# Reading an antibody interface on the FDX-ACB domain

The starting design is an antibody Fv, made of a heavy-chain (HC) and a light-chain (LC) variable domain. It sits across helices and adjoining loops of its target, the FDX-ACB domain of the phenylalanine--tRNA ligase beta subunit from Porphyromonas gingivalis.

Target sequence: PRFPEVKRDLALLLDKAVSFAEIESLARGCEKKLLRRVELFDVYEGKNLPAGKKSYAVSFFLRNDEKTLNDKQIEAIMAKIRTTLEQKLGAQLR

Starting design: VH: QVQLVQSGAEVKKPGSSVKVSCEASGVSFDDLEISWVRQAPGQGLEWMGGIDLFLGTRNYAQKFQGRVTITADGLTSTVYMELSRLRSEDTAVYFCARFGGEAFDFGEEGAIWGQGTMVTVSA VL: DIQMTQSPSSLSASVGDRVTITCRASQSIGFFVNWYQQKPGKAPSLLIFSADRLNSGVPSRFSGSGSGTDFTLTISSLQPEDFATYYCQQAFEDGDTFGQGTKVEIK

Predicted complex (target, then binder):
């Protein structure tokens, strides 16, 4: 591709009932065009977490086919995703 | 506070084009996401297309692909919508809008709409 | 394209009535629904965003609910200024499609 894909990761502390599908759906609604894919790449449900919680590590892949995304644009997209996950799913960043 | 002010009403002949302007104030022009929505008399709202000035992206409703062009001029803080090959069913009020809908972008102002531009296409 | 189907297309109600308007998306769209009010000759105004969040300055008699495919706008006690047309809008994918509208009229 002419322009680089950017990967950004979030580590999310979540209620066990929250599904990855919910995270992906909310993230895609936050950025309809430049968010290319969302991947769950690590899951932890061990005893070092508060009761009823789990941890997901999620990658967000961003690309603009017309120009390279700069750090300001990437952060704006990620801030919107993070805020939405916090408000709608009760996610906490780790 | 954000305001969107549109150009005045137009009367056009079939086959011609119309270009409606939408001047933004009260916010950095480069941070705007602007959509165009029309409403034929007595009808509902129909989304036509949009431009995200910060991210540099555009999209158009499939119905209008090839007939609508959305452009921007940062020097005048103005977004334009041009609709070509007009026909009588294009008679409508055309609105520009900054839709709220993102979880953190709403601020106190929410969605901001221009006042509308009546375009009449008469044979 | 995601289709948004509103019902009813119109209704008649009296001041003080509880009014419920529904909107169904053709596929799951999470919480990405906005609701607008439009009075004749005016631009629409935002009432509810993200399915259930009240826009600043909107009276608390308005509320929204739902997720996925089924969404509801409720006016708990209809006031004279609430006679208007109401639209839902999906904000999940490009195209920001609107429902056909619901006209709320004086009985």

Numbering runs sequentially along each chain and follows no antibody convention. Binder residues carry the label HC or LC, and all others belong to the target. Every structure and binding change here is computed from modelled interfaces, and none is measured.

In CDR-H2, HC F54 lies against target K72, Q73 and A76, HC L55 against L34, Q73 and I77, and HC T57 against K33 and L34. From CDR-H3, HC F104 reaches target K80. The aromatic rings of LC F31, LC F32 and LC F92 cover the target helix between S25 and C30. Salt bridges join LC D52 to target K88 and LC D96 to target K32.

Each mutant is made from, and compared with, the parent sequence, meaning the best design so far.

## CDR-H2 and CDR-L2

Where HC T57→S is made, this binder's predicted affinity slips. The threonine rests on target K33 and L34, while the serine mutant has no reliable pose. Serine keeps the hydroxyl but lacks the methyl group, which suggests that nonpolar bulk matters here. The parent sequence is unchanged.

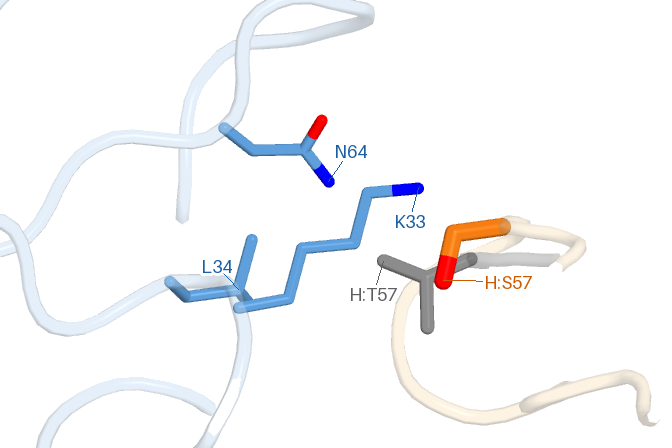
HC T57→S is laid onto the parent's pose near target K33, L34 and N64, with the old side chain gray, the new one orange and target residues blue. Dashes in these pictures mark polar contacts in a single prediction; only those that persist from model to model count as bonds in the text.

Binding to the target under HC F54→Y / LC S50→N is predicted to be severely impaired. In the parent, HC F54 covers target K72, Q73 and A76 and has a backbone hydrogen bond with Q73, as LC S50 does with K88. The mutant cannot be placed with confidence and is dropped. An added hydroxyl may fit poorly against the helix, but either mutation could be responsible.

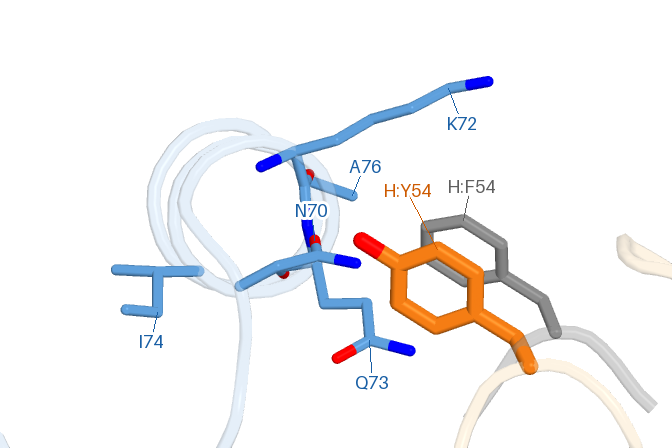
HC F54→Y is laid onto the parent's pose beside target K72, Q73 and A76.

## The light chain along the S25 helix, and CDR-H3

In silico, HC D105→Q / LC G30→S / LC F92→Y should raise affinity for the target. LC Y92 keeps the ring's contacts with target S25 and G29 and adds R28, a plausible partner for a more polar aromatic. LC S30 brushes S25 and L26, where glycine only grazes S25. Neither residue at HC 105 makes a lasting contact at this stage. No mutation can be credited alone, and all three enter the parent sequence.

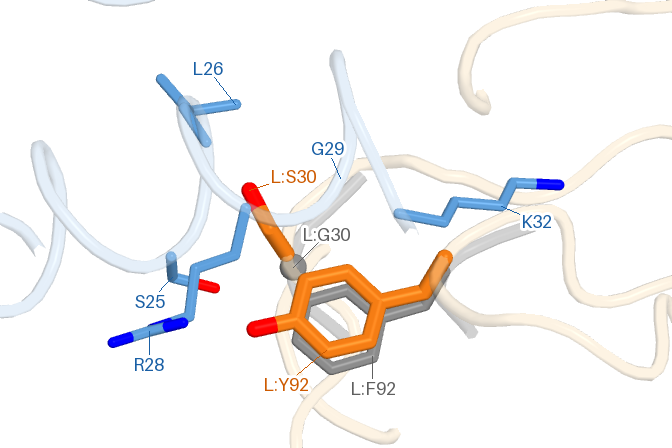
LC F92→Y and LC G30→S are shown with target S25, L26, R28 and G29.

Where LC S30→E / LC F31→M / LC D52→E is made, modelled affinity falls sharply. The parent has LC S30 just reaching the helix, LC F31 against target L26 and K88, and LC D52 paired with K88. The mutant lengthens the first, strips the ring from the second and extends the acid of the third. With no dependable pose to separate these effects, the set is discarded.

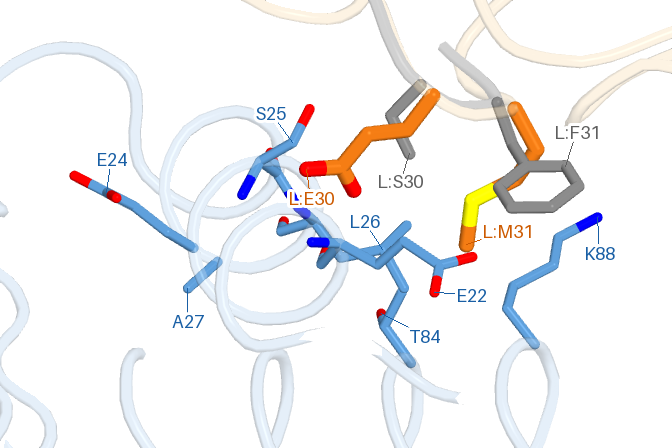
LC F31→M and LC S30→E are overlaid on the parent's pose near target E22, S25, L26 and K88.

Computed binding under LC S30→M alone is also greatly impaired. Serine only skims target S25 and L26, yet methionine leaves the complex without a trustworthy pose. A likely reading is that there is little room here, which fits glycine and serine being tolerated and glutamate appearing in a poor mutant. LC S30 stays.

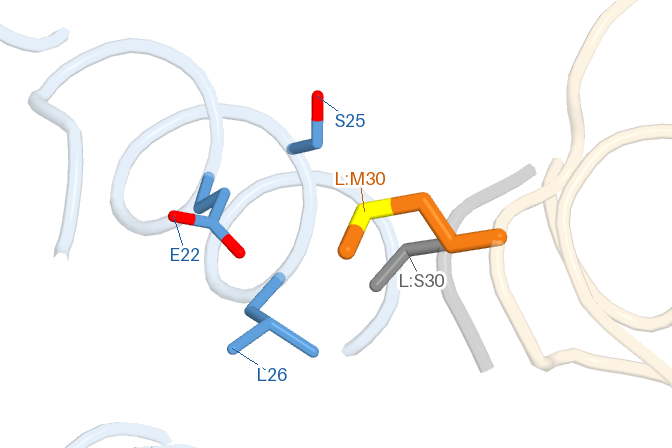
LC S30→M is shown beside target E22, S25 and L26.

In silico, LC Y92→D / LC D94→W should lower affinity by a wide margin. In the parent, LC Y92 spreads over target S25, R28 and G29, and LC D94 lies at the fringe of K32 and K33. The mutant's placement is uncertain. Losing a ring from the helix and trading an acid near lysines for a bulky indole could each be costly, and neither is kept.

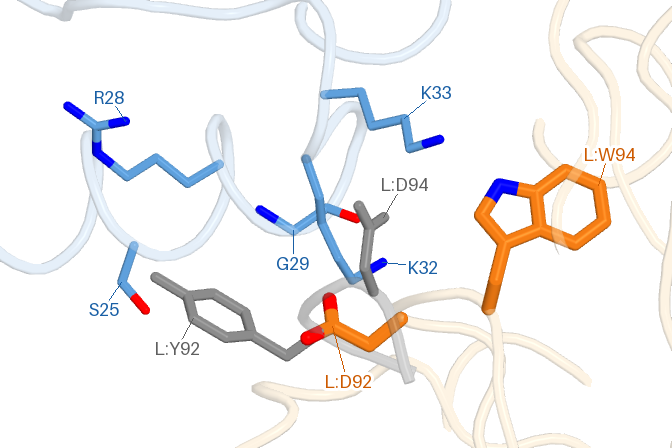
LC Y92→D / LC D94→W is shown with target S25, R28, G29, K32 and K33.

## The loop from K32 to L34

Where HC T57→L / LC D96→E is made, predicted affinity climbs. Leucine meets target K33 and L34 as threonine does, but offers more hydrocarbon, which suits both a leucine and the stem of a lysine. The salt bridge from LC 96 to K32 fades to a glancing contact in this model. Elsewhere, LC R53 gains a hydrogen bond to Q87 and LC D94 settles against K33. Better packing at HC 57 would agree with the serine result, though the pair does not isolate it. Both mutations are carried forward.

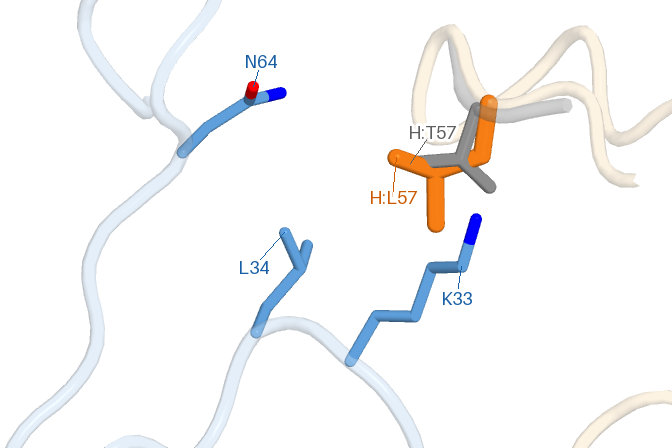
HC T57→L is shown next to target K33, L34 and N64.

Binding to the target under LC A91→T is predicted to improve. Both residues make a backbone hydrogen bond with target K32, so the contacts do not explain the gain. The small branched side chain may fill space or steady CDR-L3. LC T91 joins the parent sequence.

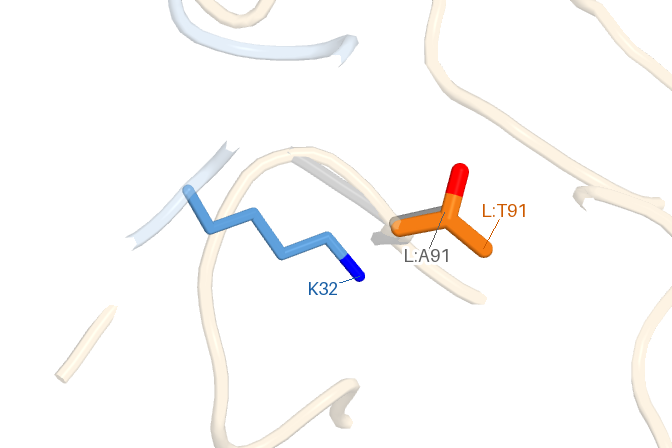
LC A91→T is shown with target K32.

In silico, HC L55→E / LC D52→N / LC D94→F should weaken binding greatly. In the current parent, HC L55 lies on target L34 and Q73, while LC D52 and LC D94 form salt bridges with K88 and K33 respectively. The mutant has no convincing pose and is set aside. It puts a charge on a nonpolar contact and removes acids from lysines, any of which might account for the loss.

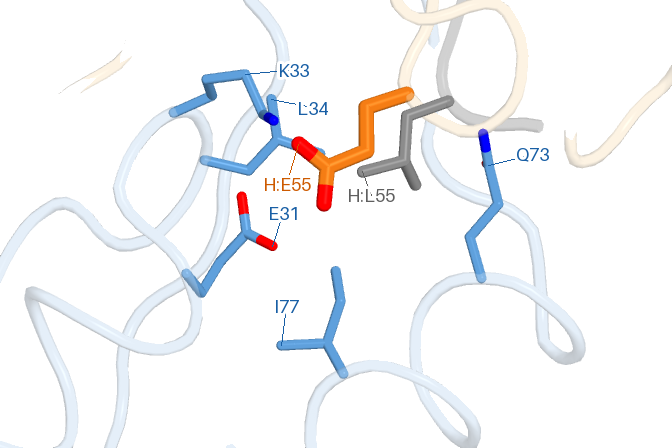
HC L55→E is shown among target E31, K33, L34, Q73 and I77.

## Around Q87, K88 and the neighbouring helix

Where HC F106→V is made, expected affinity is about the same. Neither side chain holds a steady contact with the target, which probably explains why shrinking it matters so little. The parent sequence keeps phenylalanine.

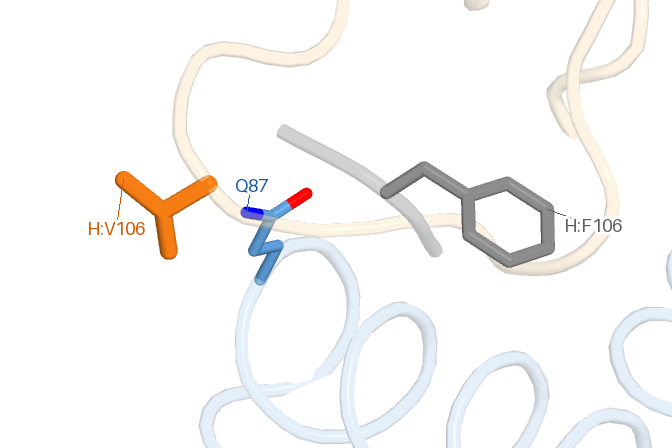
HC F106→V is shown near target Q87, with the parent laid onto the mutant's pose.

Modelled binding under LC D52→Y / LC Y92→E is badly impaired. The mutations remove the acid that pairs with target K88 and the ring that, in this parent, rests on G29. Glycine leaves a flat patch on a helix, which a ring probably covers better than a carboxylate can. No reliable pose emerges, the blame cannot be divided, and the parent stands.

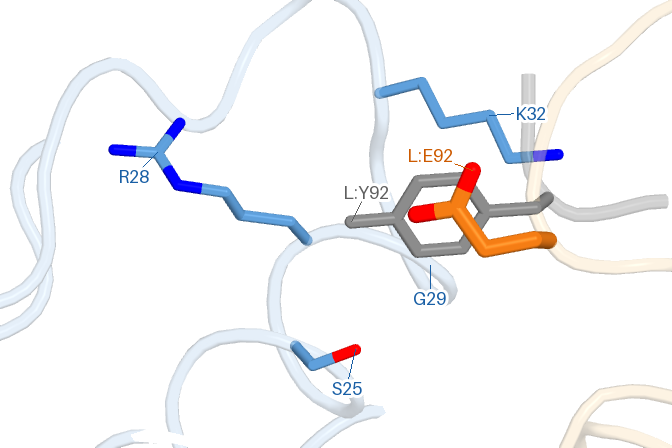
LC Y92→E is shown with target S25, R28, G29 and K32.

In silico, LC F31→Y should raise affinity for the target. Tyrosine lies against target L26 and K88 just as phenylalanine does, and no new hydrogen bond appears to explain the gain. The ring may preserve the packing while its hydroxyl suits the polar surroundings of the lysine. LC Y31 is adopted.

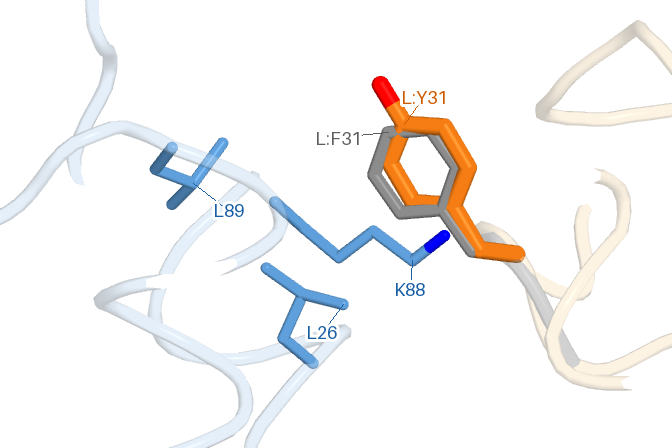
LC F31→Y is shown beside target L26, K88 and L89.

Where LC R53→D is made, predicted affinity drops steeply. Arginine hydrogen-bonds to target Q87, and aspartate exchanges that bond for a salt bridge with K88. Across the interface, HC L57 loses its packing with L34, and HC N59 its packing with K33. The new pairing may shift the whole Fv, so an attractive local contact can come at a distant price. LC R53 is retained.

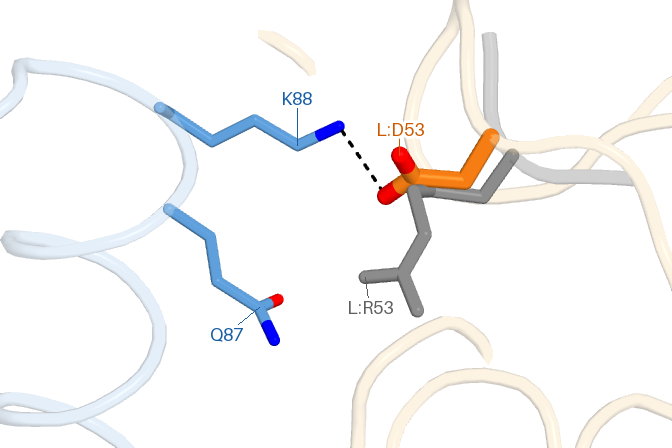
LC R53→D is shown with target Q87 and K88.

## CDR-H2 and the light chain's lysine contacts

Binding under HC L55→W / HC L57→Q is computed to be strongly impaired. Tryptophan keeps target L34 and Q73, adding I77 and a backbone hydrogen bond with N64. Glutamine holds K33 but loses L34, and LC F32 comes away from C30. The indole may displace the binder, or the polar glutamine may suit L34 poorly. The added contacts do not secure a better interface, and the pair is rejected.

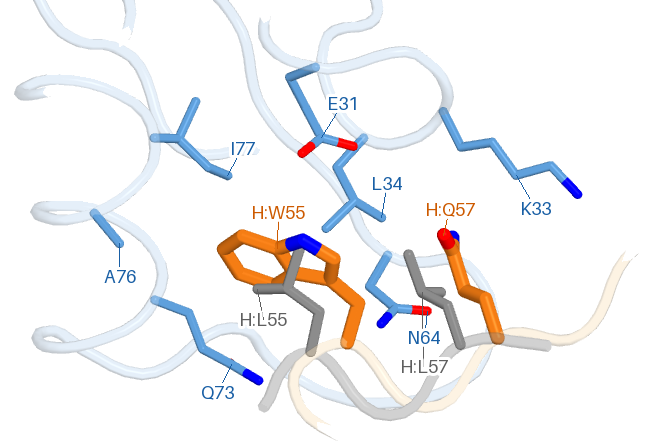
HC L55→W / HC L57→Q is shown among target K33, L34, N64, Q73 and I77.

In silico, LC D52→Q should lower affinity drastically. The neutral amide cannot form the aspartate's salt bridge with target K88, and the mutant has no well-defined pose. Earlier replacements at LC 52 come with other mutations, whereas this one isolates the position. Charge is the likely requirement, and length may matter too, since glutamate also appears in a poor mutant. The aspartate remains.

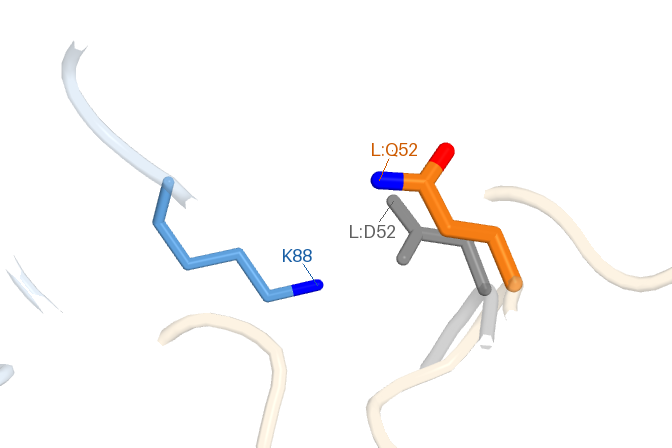
LC D52→Q is laid onto the parent's pose beside target K88.

Where LC T91→Y is made, modelled affinity slips. The backbone hydrogen bond with target K32 survives, and LC S50 gains a hydrogen bond to K88. However, HC N59 loses its packing with K33, and LC R53 its bond to Q87. Threonine outdoes both alanine and tyrosine, suggesting room for only modest bulk, and it stays.

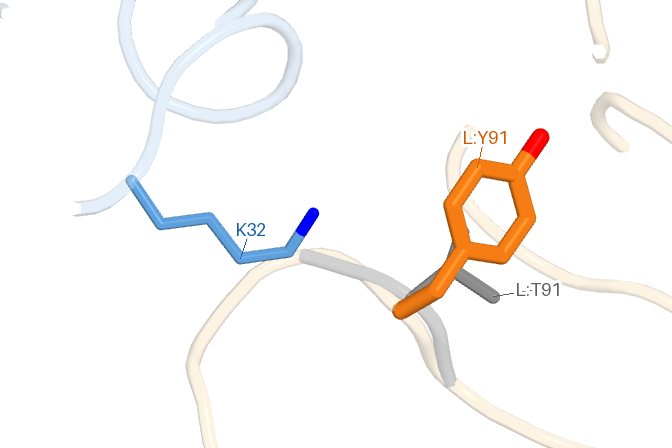
LC T91→Y is shown with target K32.

## The interface as a whole

The best design overall carries HC T57→L / HC D105→Q / LC G30→S / LC F31→Y / LC A91→T / LC F92→Y / LC D96→E. It is predicted to bind far better than the starting design, and its interface is modelled with confidence. In that model, HC Q105 lies against target K80, and LC E96 makes a salt bridge with K32.

Final design: VH: QVQLVQSGAEVKKPGSSVKVSCEASGVSFDDLEISWVRQAPGQGLEWMGGIDLFLGLRNYAQKFQGRVTITADGLTSTVYMELSRLRSEDTAVYFCARFGGEAFQFGEEGAIWGQGTMVTVSA VL: DIQMTQSPSSLSASVGDRVTITCRASQSISYFVNWYQQKPGKAPSLLIFSADRLNSGVPSRFSGSGSGTDFTLTISSLQPEDFATYYCQQTYEDGETFGQGTKVEIK

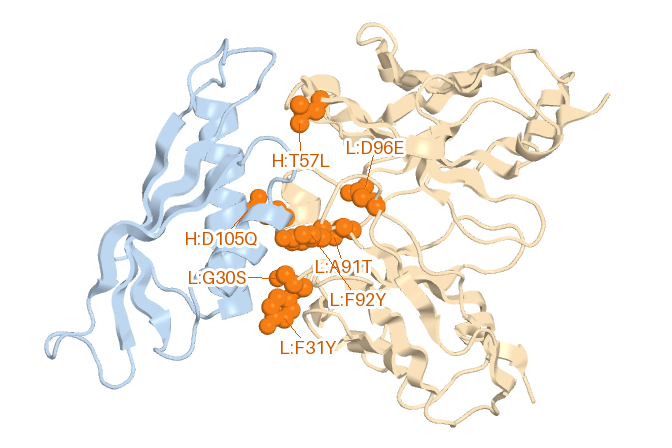
The final complex is shown with the target pale blue, the binder pale orange and the side chains that differ from the start as orange spheres.

On the heavy chain, the predictions favor a nonpolar CDR-H2: phenylalanine at HC 54 against target K72, Q73 and A76, and leucines at HC 55 and HC 57 around L34. Hydrogen bonds from HC R58 and HC N59 to K33 accompany this packing.

On the light chain, they favor aromatic rings over target L26, G29 and C30, supplied by LC Y31, LC F32 and LC Y92, with a small residue at LC 30 and threonine at LC 91. The favored polar pairings are LC D52 with K88, LC R53 with Q87, and an acid at LC 96 with K32. The evidence is most direct at LC 30, 31, 52, 53 and 91, where single mutations test the retained residue.

The predictions argue against a long side chain at LC 30, a large ring at LC 91, loss of the aspartate at LC 52, an acid at LC 53 and shrinking HC 57 to serine. Less certainly, because the mutations come in groups, they also disfavor acids at HC 55 and LC 92, where the target appears to want packing.